Side-Chain Replacements in a Minibinder for a YceD Family Protein

A phenylalanine stands out amid the acidic residues and prolines of a long loop in the target, a YceD family protein from Phenylobacterium sp. The structures and outcomes described here are computed, and none rests on a measured affinity.

Target sequence: MSDPWNRIVKLHEVSRGPLKLTLEAGGAERADIARRLDLESLSSFRAEIVAAPWLDGLELSGRFDATVEQICGVSLEPFEASVTGDIAVRIVPAGSAHAPPPEEGDLEFDADSPDAPDVIADDAVNIAEYLVEHLSLELDPFPRKPGVTFDYAPPTEGLSPFAALRKLVEPKA

Starting binder, a helical minibinder of 65 residues: QPLDVDPKTRRKMQLVMFKELRKLAKSDDPEIREMAEELLRKNMKNFDREYVSAFKRLKKKARSR

Predicted structure:
């Protein structure tokens, strides 16, 4: 059963000043996130976020932390890791004078350039969506249990090209 | 195949692609929506040369529609 994590902030909620929010994903939401991110488990995912007015939109800033369980790519053993990160996103409504111009061709990419604000269609910002995206960016795509020595080139003696030169090679079962 | 980019560049590529894929997932074209949703699900697992190639094909298809 899918149970997506949502935390909606509407633009009018920040009109009188910043909102300080503490968010924590519940058990069903963490199970959904773990499935989407291919984690063995997600035992905690929480964030401290400030939603503040910014131009005709808002800015999300803060930190998150999560405890994830992954399978070590070397030892194949499960292990737990702490993951932390920051979020800083600027958001404007559709039709804003501050919205970036429409895409003009190839994506412009510069690791050091400022990010353009996101544009939303309906005055509502789902903070949880941004948090899940940013969690995914902090995960190691090749997880390794701490202290496990990484052996880049396993010995090939048992898998020598000569042994593989048998003329009866079947590509798959 | 792995991308041959530094981690900072990789992170920026992923962020930019998330923004574009969220827009495309709201497309009126059901084929564009489905392709964008699939890429959103795969971003963490499979951010490699094949992923980037699929994203570029999706963008090209979306421009021609």
């Amino acid at each position: 059963m899918s149970d997506p994590w949502n935390r909606i902030v509407k633009l009018h909620e920040v009109s009188r000043g910043p909102l300080k929010l503490t968010l924590e994903a519940g058990g069903a939401e963490r199970a959904d996130i773990a499935r989407r991110l291919d984690l063995e488990s997600l035992s905690s995912f929480r964030a401290e976020i400030v939603a503040a007015p910014w131009l005709d939109g808002l800015e999300l800033s803060g930190r998150f932390d999560a405890t994830v369980e992954q399978i070590c790519g070397v030892s194949l053993e499960p292990f737990e890791a702490s993951v932390t990160g920051d979020i800083a996103v600027r958001i404007v409504p559709a039709g804003s004078a501050h919205a970036p111009p429409p895409e003009e061709g190839d994506l412009e990419f510069d690791a050091d350039s400022p990010d353009a604000p996101d544009v939303i269609a309906d005055d509502a910002v789902n903070i949880a969506e941004y948090l899940v995206e940013h969690l995914s960016l902090e995960l190691d795509p090749f997880p390794r249990k701490p202290g496990v020595t990484f052996d880049y080139a396993p010995p090939t003696e048992g898998l020598s090209p000569f042994a593989a030169l048998r003329k009866l090679v079947e590509p798959k079962a | 195949q792995p991308l041959d980019v530094d981690p900072k560049t990789r992170r920026k590529m992923q962020l930019v692609m998330f923004k574009e894929l969220r827009k495309l997932a709201k497309s009126d074209d059901p084929e564009i929506r489905e392709m964008a949703e699939e890429l959103l699900r795969k971003n963490m697992k499979n951010f490699d040369r094949e992923y980037v190639s699929a994203f570029k094909r999706l963008k090209k298809k979306a421009r021609s529609r």

Each variant is made from, and compared with, the best design so far, called the reference. Binder residues are spelled out (lysine 12), while target residues take three-letter names (Phe109). The first reference is the starting binder, which has no reliably modelled position on the target.

1. The replacements are lysine 12 to valine, methionine 13 to glutamate and leucine 15 to glutamine, all in the first helix and without established contacts. What they produce is weaker predicted binding. The variant also lacks a dependable pose, so contacts cannot explain the decline.

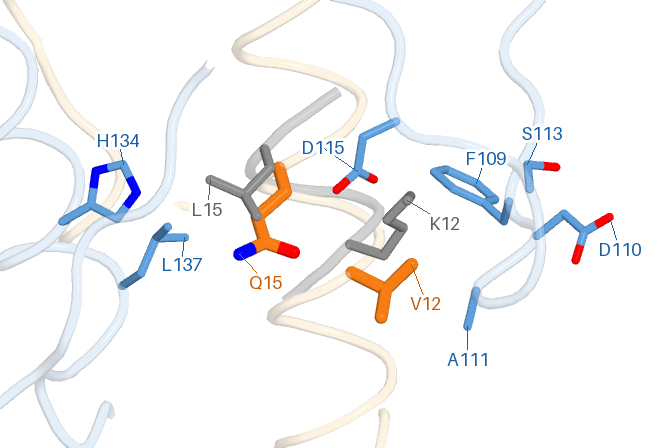
Lysine 12 to valine and leucine 15 to glutamine near Phe109, Asp115 and Leu137, with old side chains gray, new ones orange and target residues blue. In every panel, a dashed line is a polar contact in that particular model; the text goes by what most predictions agree on, which may be fewer bonds.

2. This variant changes methionine 13 to glutamine, leucine 15 to isoleucine, phenylalanine 18 to tyrosine and, in the second helix, lysine 45 to arginine. None has a known partner. If you make these replacements, predicted binding goes down. The placement remains uncertain and offers no explanation.

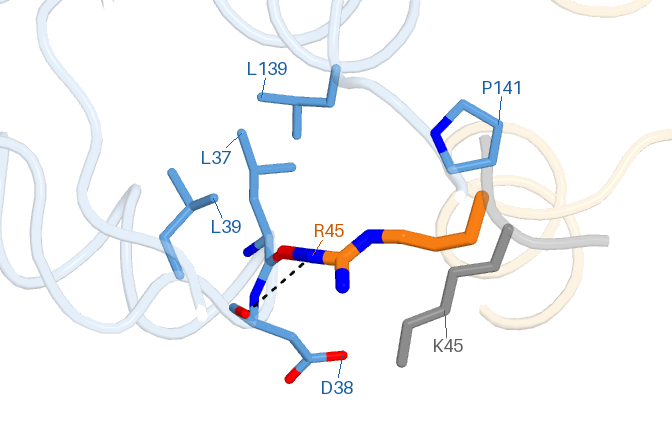
Lysine 45 to arginine near Leu37, Asp38 and Pro141, with the old binder laid onto the new pose.

3. Next come arginine 41 to glutamate in the second helix and lysine 59 to arginine in the third, neither with established contacts. The variant gains greatly in predicted affinity and becomes the reference. Glutamate 41 forms a salt bridge with Arg36, while arginine 59 hydrogen-bonds to the backbone of Glu103 and Gly105 and rests against Leu107. Complementary charge and a grip on the loop may together settle the pose.

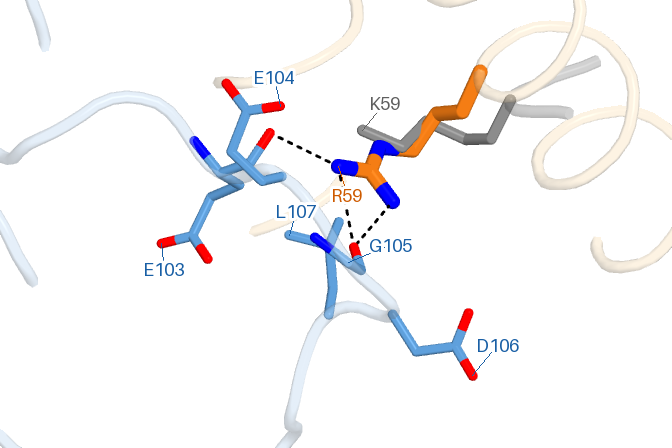
Lysine 59 to arginine beside Glu103, Gly105 and Leu107.

4. The replacements are arginine 10 to histidine, phenylalanine 18 to leucine, arginine 22 to phenylalanine and glutamate 41 to arginine. The old residues, in order, touch Pro141, lie against Glu133, pair with Asp118 and Glu133 beside Tyr130, and pair with Arg36. The result is much weaker predicted binding. The pose shifts: histidine 10 has no steady partner, leucine 18 meets Ser136 and Leu137, phenylalanine 22 meets Val132 and Glu133, and arginine 41 approaches the like-charged Arg35. Lost salt bridges probably contribute, despite new ones from lysines 19 and 26.

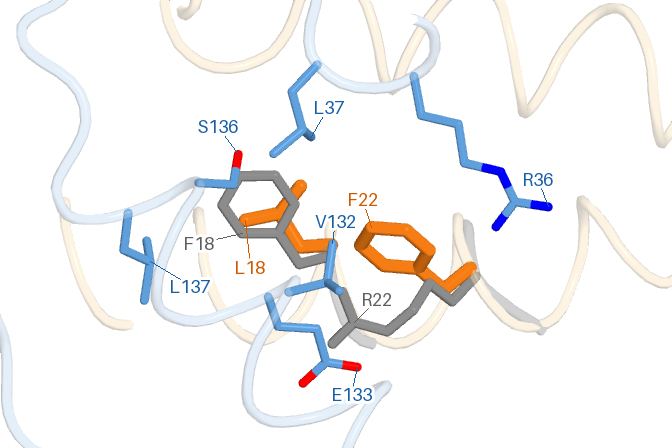
Arginine 22 to phenylalanine and phenylalanine 18 to leucine near Val132, Glu133 and Leu137, with the old binder laid onto the new pose.

5. This variant combines arginine 11 to lysine with glutamate 41 to arginine. Arginine 11 lies against Leu137 and pairs with Glu138, while glutamate 41 pairs with Arg36. If you make both replacements, predicted binding drops sharply. Lysine 11 keeps the salt bridge but leaves Leu137, and arginine 41 only grazes Arg36. Contacts with Phe109 and Leu37 also lapse elsewhere, suggesting a general loosening.

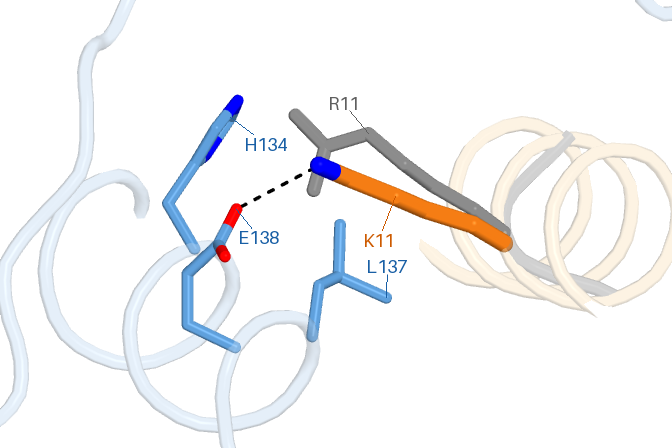
Arginine 11 to lysine beside Leu137 and Glu138.

6. Here arginine 11 to lysine joins lysine 19 to arginine, lysine 23 to arginine and lysine 45 to arginine. Position 11 touches Leu137 and Glu138, 19 touches Asp118, 23 has no steady partner, and 45 touches Leu37. The variant gains predicted affinity, and all four replacements are carried forward. Lysine 11 keeps both partners, arginine 19 meets Ala116, and arginine 23 reaches Pro102. Arginine 45 touches Leu37 and Asp38 and hydrogen-bonds to the Arg35 backbone, while arginine 10 gains a bond to the Leu137 backbone. Arginine's reach and broad hydrogen-bonding group may explain the gain.

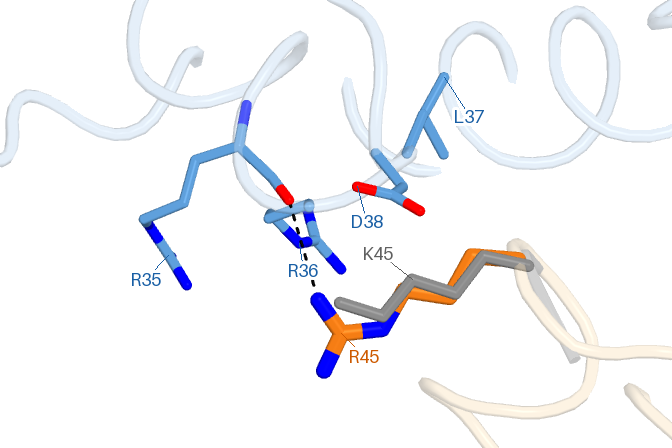
Lysine 45 to arginine beside Arg35, Leu37 and Asp38.

7. The replacements are lysine 8 to glutamate, lysine 12 to arginine, valine 16 to leucine and glutamate 20 to tryptophan. The lysines engage the loop from Phe109 to Asp115, pairing with Asp112 and Asp115 respectively. Valine 16 touches Leu107 and Phe109, and glutamate 20 touches Leu107. What the replacements produce is far weaker predicted binding. No reliable pose survives, perhaps because a negative charge faces Asp112 while larger side chains crowd the loop.

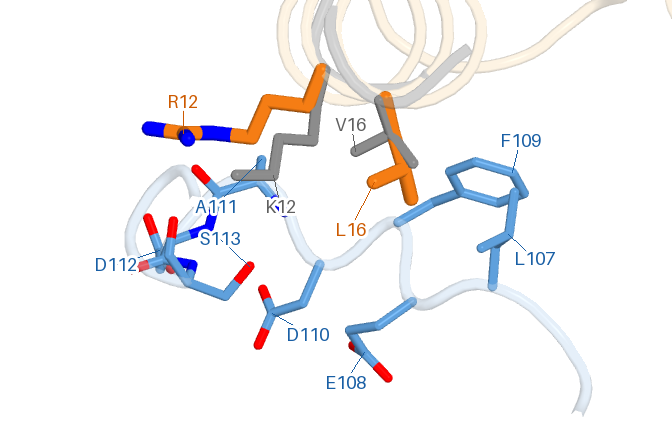
Lysine 12 to arginine and valine 16 to leucine near Leu107, Phe109 and Ser113, with the variant laid onto the earlier pose.

8. This variant changes lysine 26 to aspartate and lysine 56 to phenylalanine. The first hydrogen-bonds to the Val119 backbone, and the second, in the third helix, has no steady partner. If you make these replacements, predicted binding stays about level, and the reference stands. Aspartate 26 only brushes Ala121, while phenylalanine 56 meets Phe109. The changes may offset each other, or both may matter little.

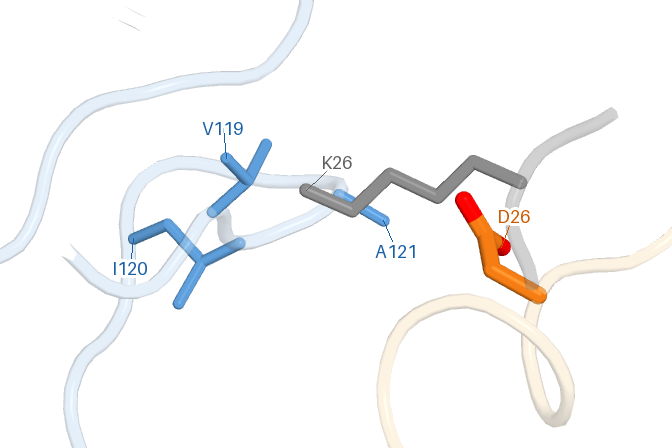
Lysine 26 to aspartate near Val119 and Ala121.

9. Next come lysine 8 to tryptophan, lysine 12 to isoleucine, phenylalanine 18 to lysine and methionine 44 to tyrosine. The lysines hold the acidic loop, phenylalanine 18 lies against Glu133, and methionine 44 touches Leu37, Glu133 and Ser136. The variant loses much of its predicted affinity. It cannot be placed reliably, plausibly in part because tryptophan and isoleucine cannot pair with Asp112 and Asp115.

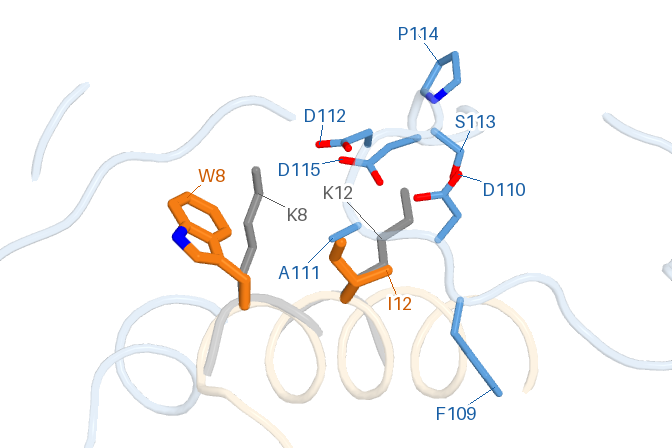
Lysine 12 to isoleucine and lysine 8 to tryptophan near Phe109, Asp112 and Asp115, with the variant laid onto the earlier pose.

10. The replacements are lysine 8 to valine, lysine 11 to arginine, methionine 44 to arginine and arginine 45 to aspartate. The lysines pair with Asp112 and Glu138, while positions 44 and 45 both touch Leu37, with 45 also bonded to the Arg35 backbone. The outcome is far weaker predicted binding. The pose again becomes uncertain. Likely causes include the lost charge at 8, new charge beside the nonpolar Leu37, and an aspartate near Asp38.

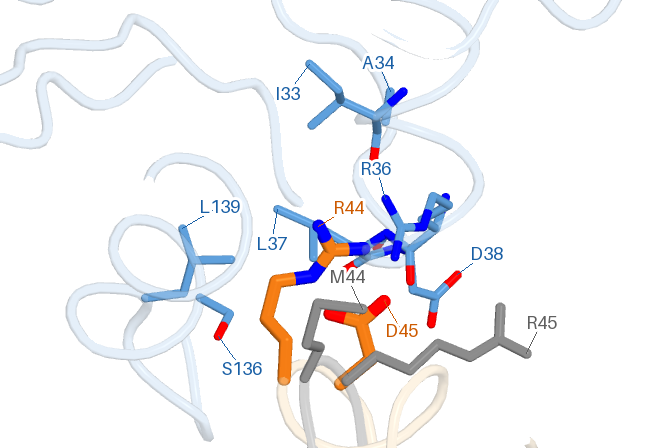
Methionine 44 to arginine and arginine 45 to aspartate near Arg36, Leu37 and Asp38, with the variant laid onto the earlier pose.

11. This variant changes glutamine 14 to lysine, glutamate 41 to arginine, asparagine 43 to leucine and methionine 44 to leucine. Position 14 touches Leu137, 41 pairs with Arg36, 43 has no steady partner, and 44 touches Leu37, Glu133 and Ser136. If you make these replacements, predicted binding stays roughly put, and none is kept. Lysine 14 adds hydrogen bonding to Ser136, leucine 44 fits against Arg36, Leu37 and Glu133, and positions 41 and 43 make no lasting contact. The Arg36 salt bridge thus seems dispensable here, perhaps because new contacts compensate.

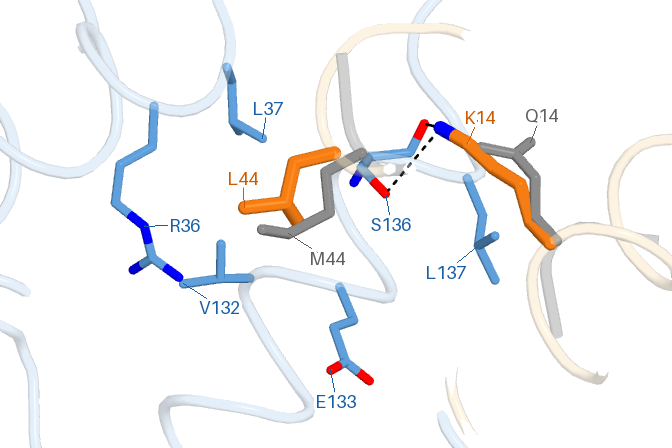
Methionine 44 to leucine and glutamine 14 to lysine near Leu37, Ser136 and Leu137.

12. The replacements are glutamate 20 to leucine, arginine 45 to tryptophan and arginine 63 to glutamine. The old residues respectively touch Leu107, engage Arg35, Leu37 and Asp38, and graze Glu104 and Gly105. The variant loses heavily in predicted affinity. Leucine 20 keeps Leu107, and glutamine 63 meets Glu103 and bonds to the Glu104 backbone. Tryptophan 45 instead lies on Pro141, which arginine 10 leaves, also losing its bond to Leu137. The bulky ring may be displacing useful contacts.

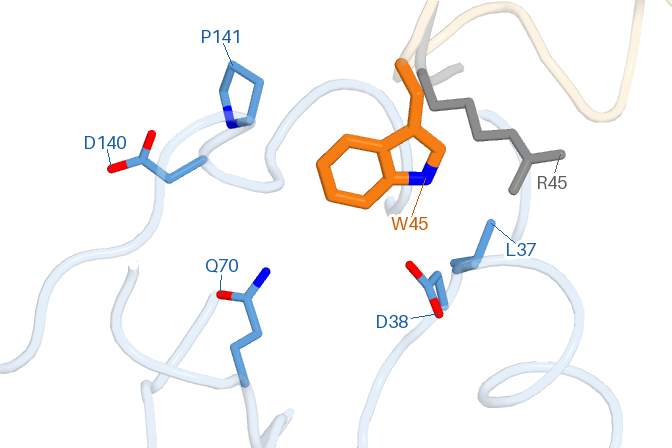
Arginine 45 to tryptophan near Leu37, Asp38 and Pro141, with the old binder laid onto the new pose.

13. Next come lysine 8 to asparagine, glutamine 14 to phenylalanine and lysine 26 to isoleucine. The old residues engage Ala111 and Asp112, Leu137, and the Val119 backbone, respectively. What this produces is much weaker predicted binding. Asparagine 8 scarcely reaches Ala111, phenylalanine 14 lies against Glu133 and Leu137, and isoleucine 26 meets Ala121. The added packing apparently fails to repay the lost salt bridges to Asp112 and, from glutamate 41, to Arg36.

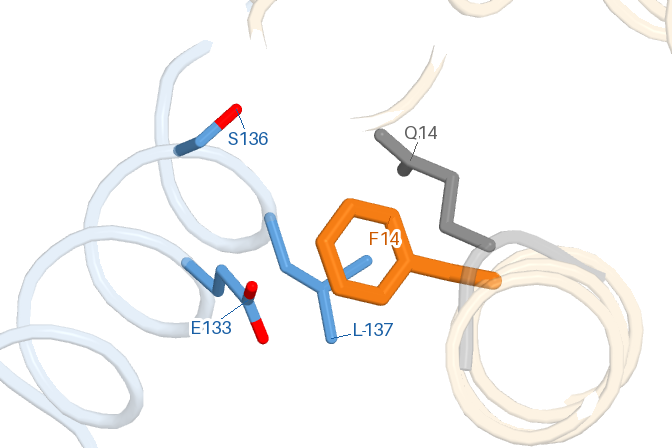
Glutamine 14 to phenylalanine beside Glu133, Ser136 and Leu137.

14. This variant changes lysine 11 to phenylalanine, arginine 19 to lysine and arginine 63 to tryptophan. Position 11 engages Leu137 and Glu138, 19 touches Ala116, and 63 grazes Glu104 and Gly105. If you make these replacements, predicted binding falls steeply. Lysine 19 bonds to the Ala116 backbone, and tryptophan 63 spreads from Pro102 to Glu104, bonding to the latter. Phenylalanine 11 keeps Leu137 but cannot pair with Glu138. That loss, with lapsed contacts on Leu107 and Phe109, probably outweighs the gains.

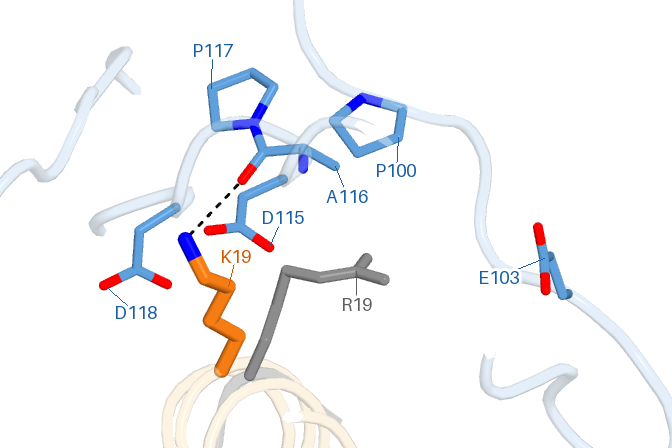
Arginine 19 to lysine near Asp115, Ala116 and Asp118.

15. The replacements are aspartate 4 to asparagine, glutamate 20 to valine and methionine 44 to leucine. Position 4, in a loop, has no steady partner, 20 touches Leu107, and 44 touches Leu37, Glu133 and Ser136. The variant gains predicted affinity and becomes the reference. Asparagine 4 remains unengaged, valine 20 keeps Leu107, and leucine 44 trades Ser136 for Arg36. Arginine 19 now pairs with Glu104, arginine 22 touches Tyr130, and arginine 23 bonds to the Pro100 backbone. Shedding negative charge may let the acidic loop settle closer, though no replacement is tested alone.

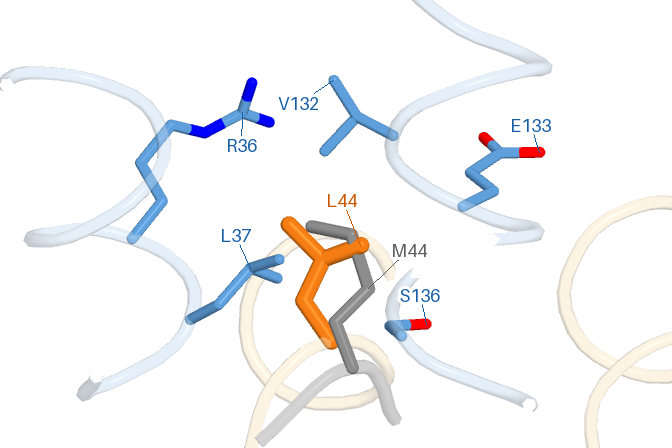
Methionine 44 to leucine beside Arg36, Leu37 and Glu133.

16. This variant combines glutamine 14 to methionine, lysine 26 to aspartate and lysine 56 to phenylalanine. The old residues touch Leu137, Ala121 and nothing steadily, respectively. What the replacements produce is essentially unaltered predicted binding, so the reference stands. Methionine 14 touches Ser136 and Leu137, aspartate 26 grazes Ala121, and phenylalanine 56 meets Phe109. As in variant 8, extra packing seems to bring no net benefit.

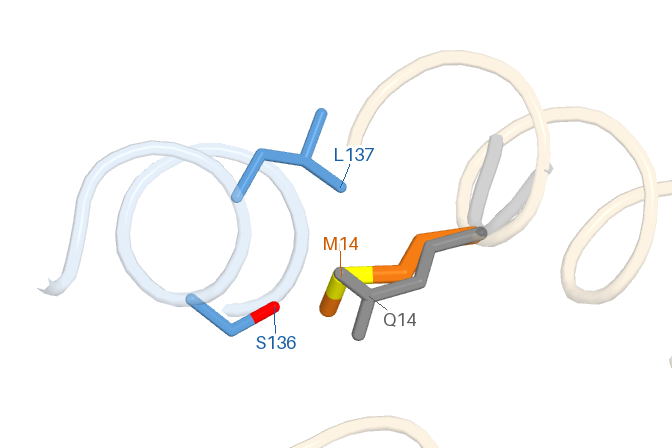
Glutamine 14 to methionine beside Ser136 and Leu137.

The best design is variant 15, which also carries the replacements of variants 3 and 6. It has a confidently modelled interface and far stronger predicted binding than the start.

Final binder: QPLNVDPKTRKKMQLVMFRVLRRLAKSDDPEIREMAEELLEKNLRNFDREYVSAFKRLRKKARSR

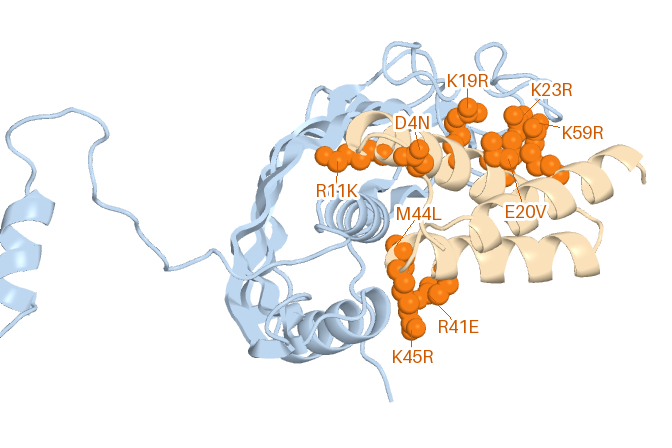
The whole final complex, with the target pale blue, the binder pale orange and side chains that differ from the start as orange spheres.

The predictions favor a positively charged first helix facing the target's acidic residues. Lysine 11 pairs with Glu138, lysine 12 with Asp115, arginine 19 with Glu104, and arginine 22 with Asp118 and Glu133. Lysine 8 also seems worth keeping, since every variant replacing it fares much worse. Arginines 10, 23, 59 and 63 supply hydrogen bonds to the target backbone.

Nonpolar side chains suit the target's hydrophobic spots: methionine 13, valines 16 and 20 and phenylalanine 55 cover Leu107 and Phe109, leucine 15 meets Leu137, and leucine 44 meets Leu37. Glutamate 41 complements Arg36, although its value depends on context. Positions 26 and 56 appear tolerant.

The predictions disfavor removing positive charge at 8, 11, 12 or 22, and placing aspartate or tryptophan at 45, even though arginine 45 has no steady contact in the final model. Because replacements come in groups, these preferences are inferences. The broadest is to avoid trading a salt bridge on the first helix for hydrophobic bulk.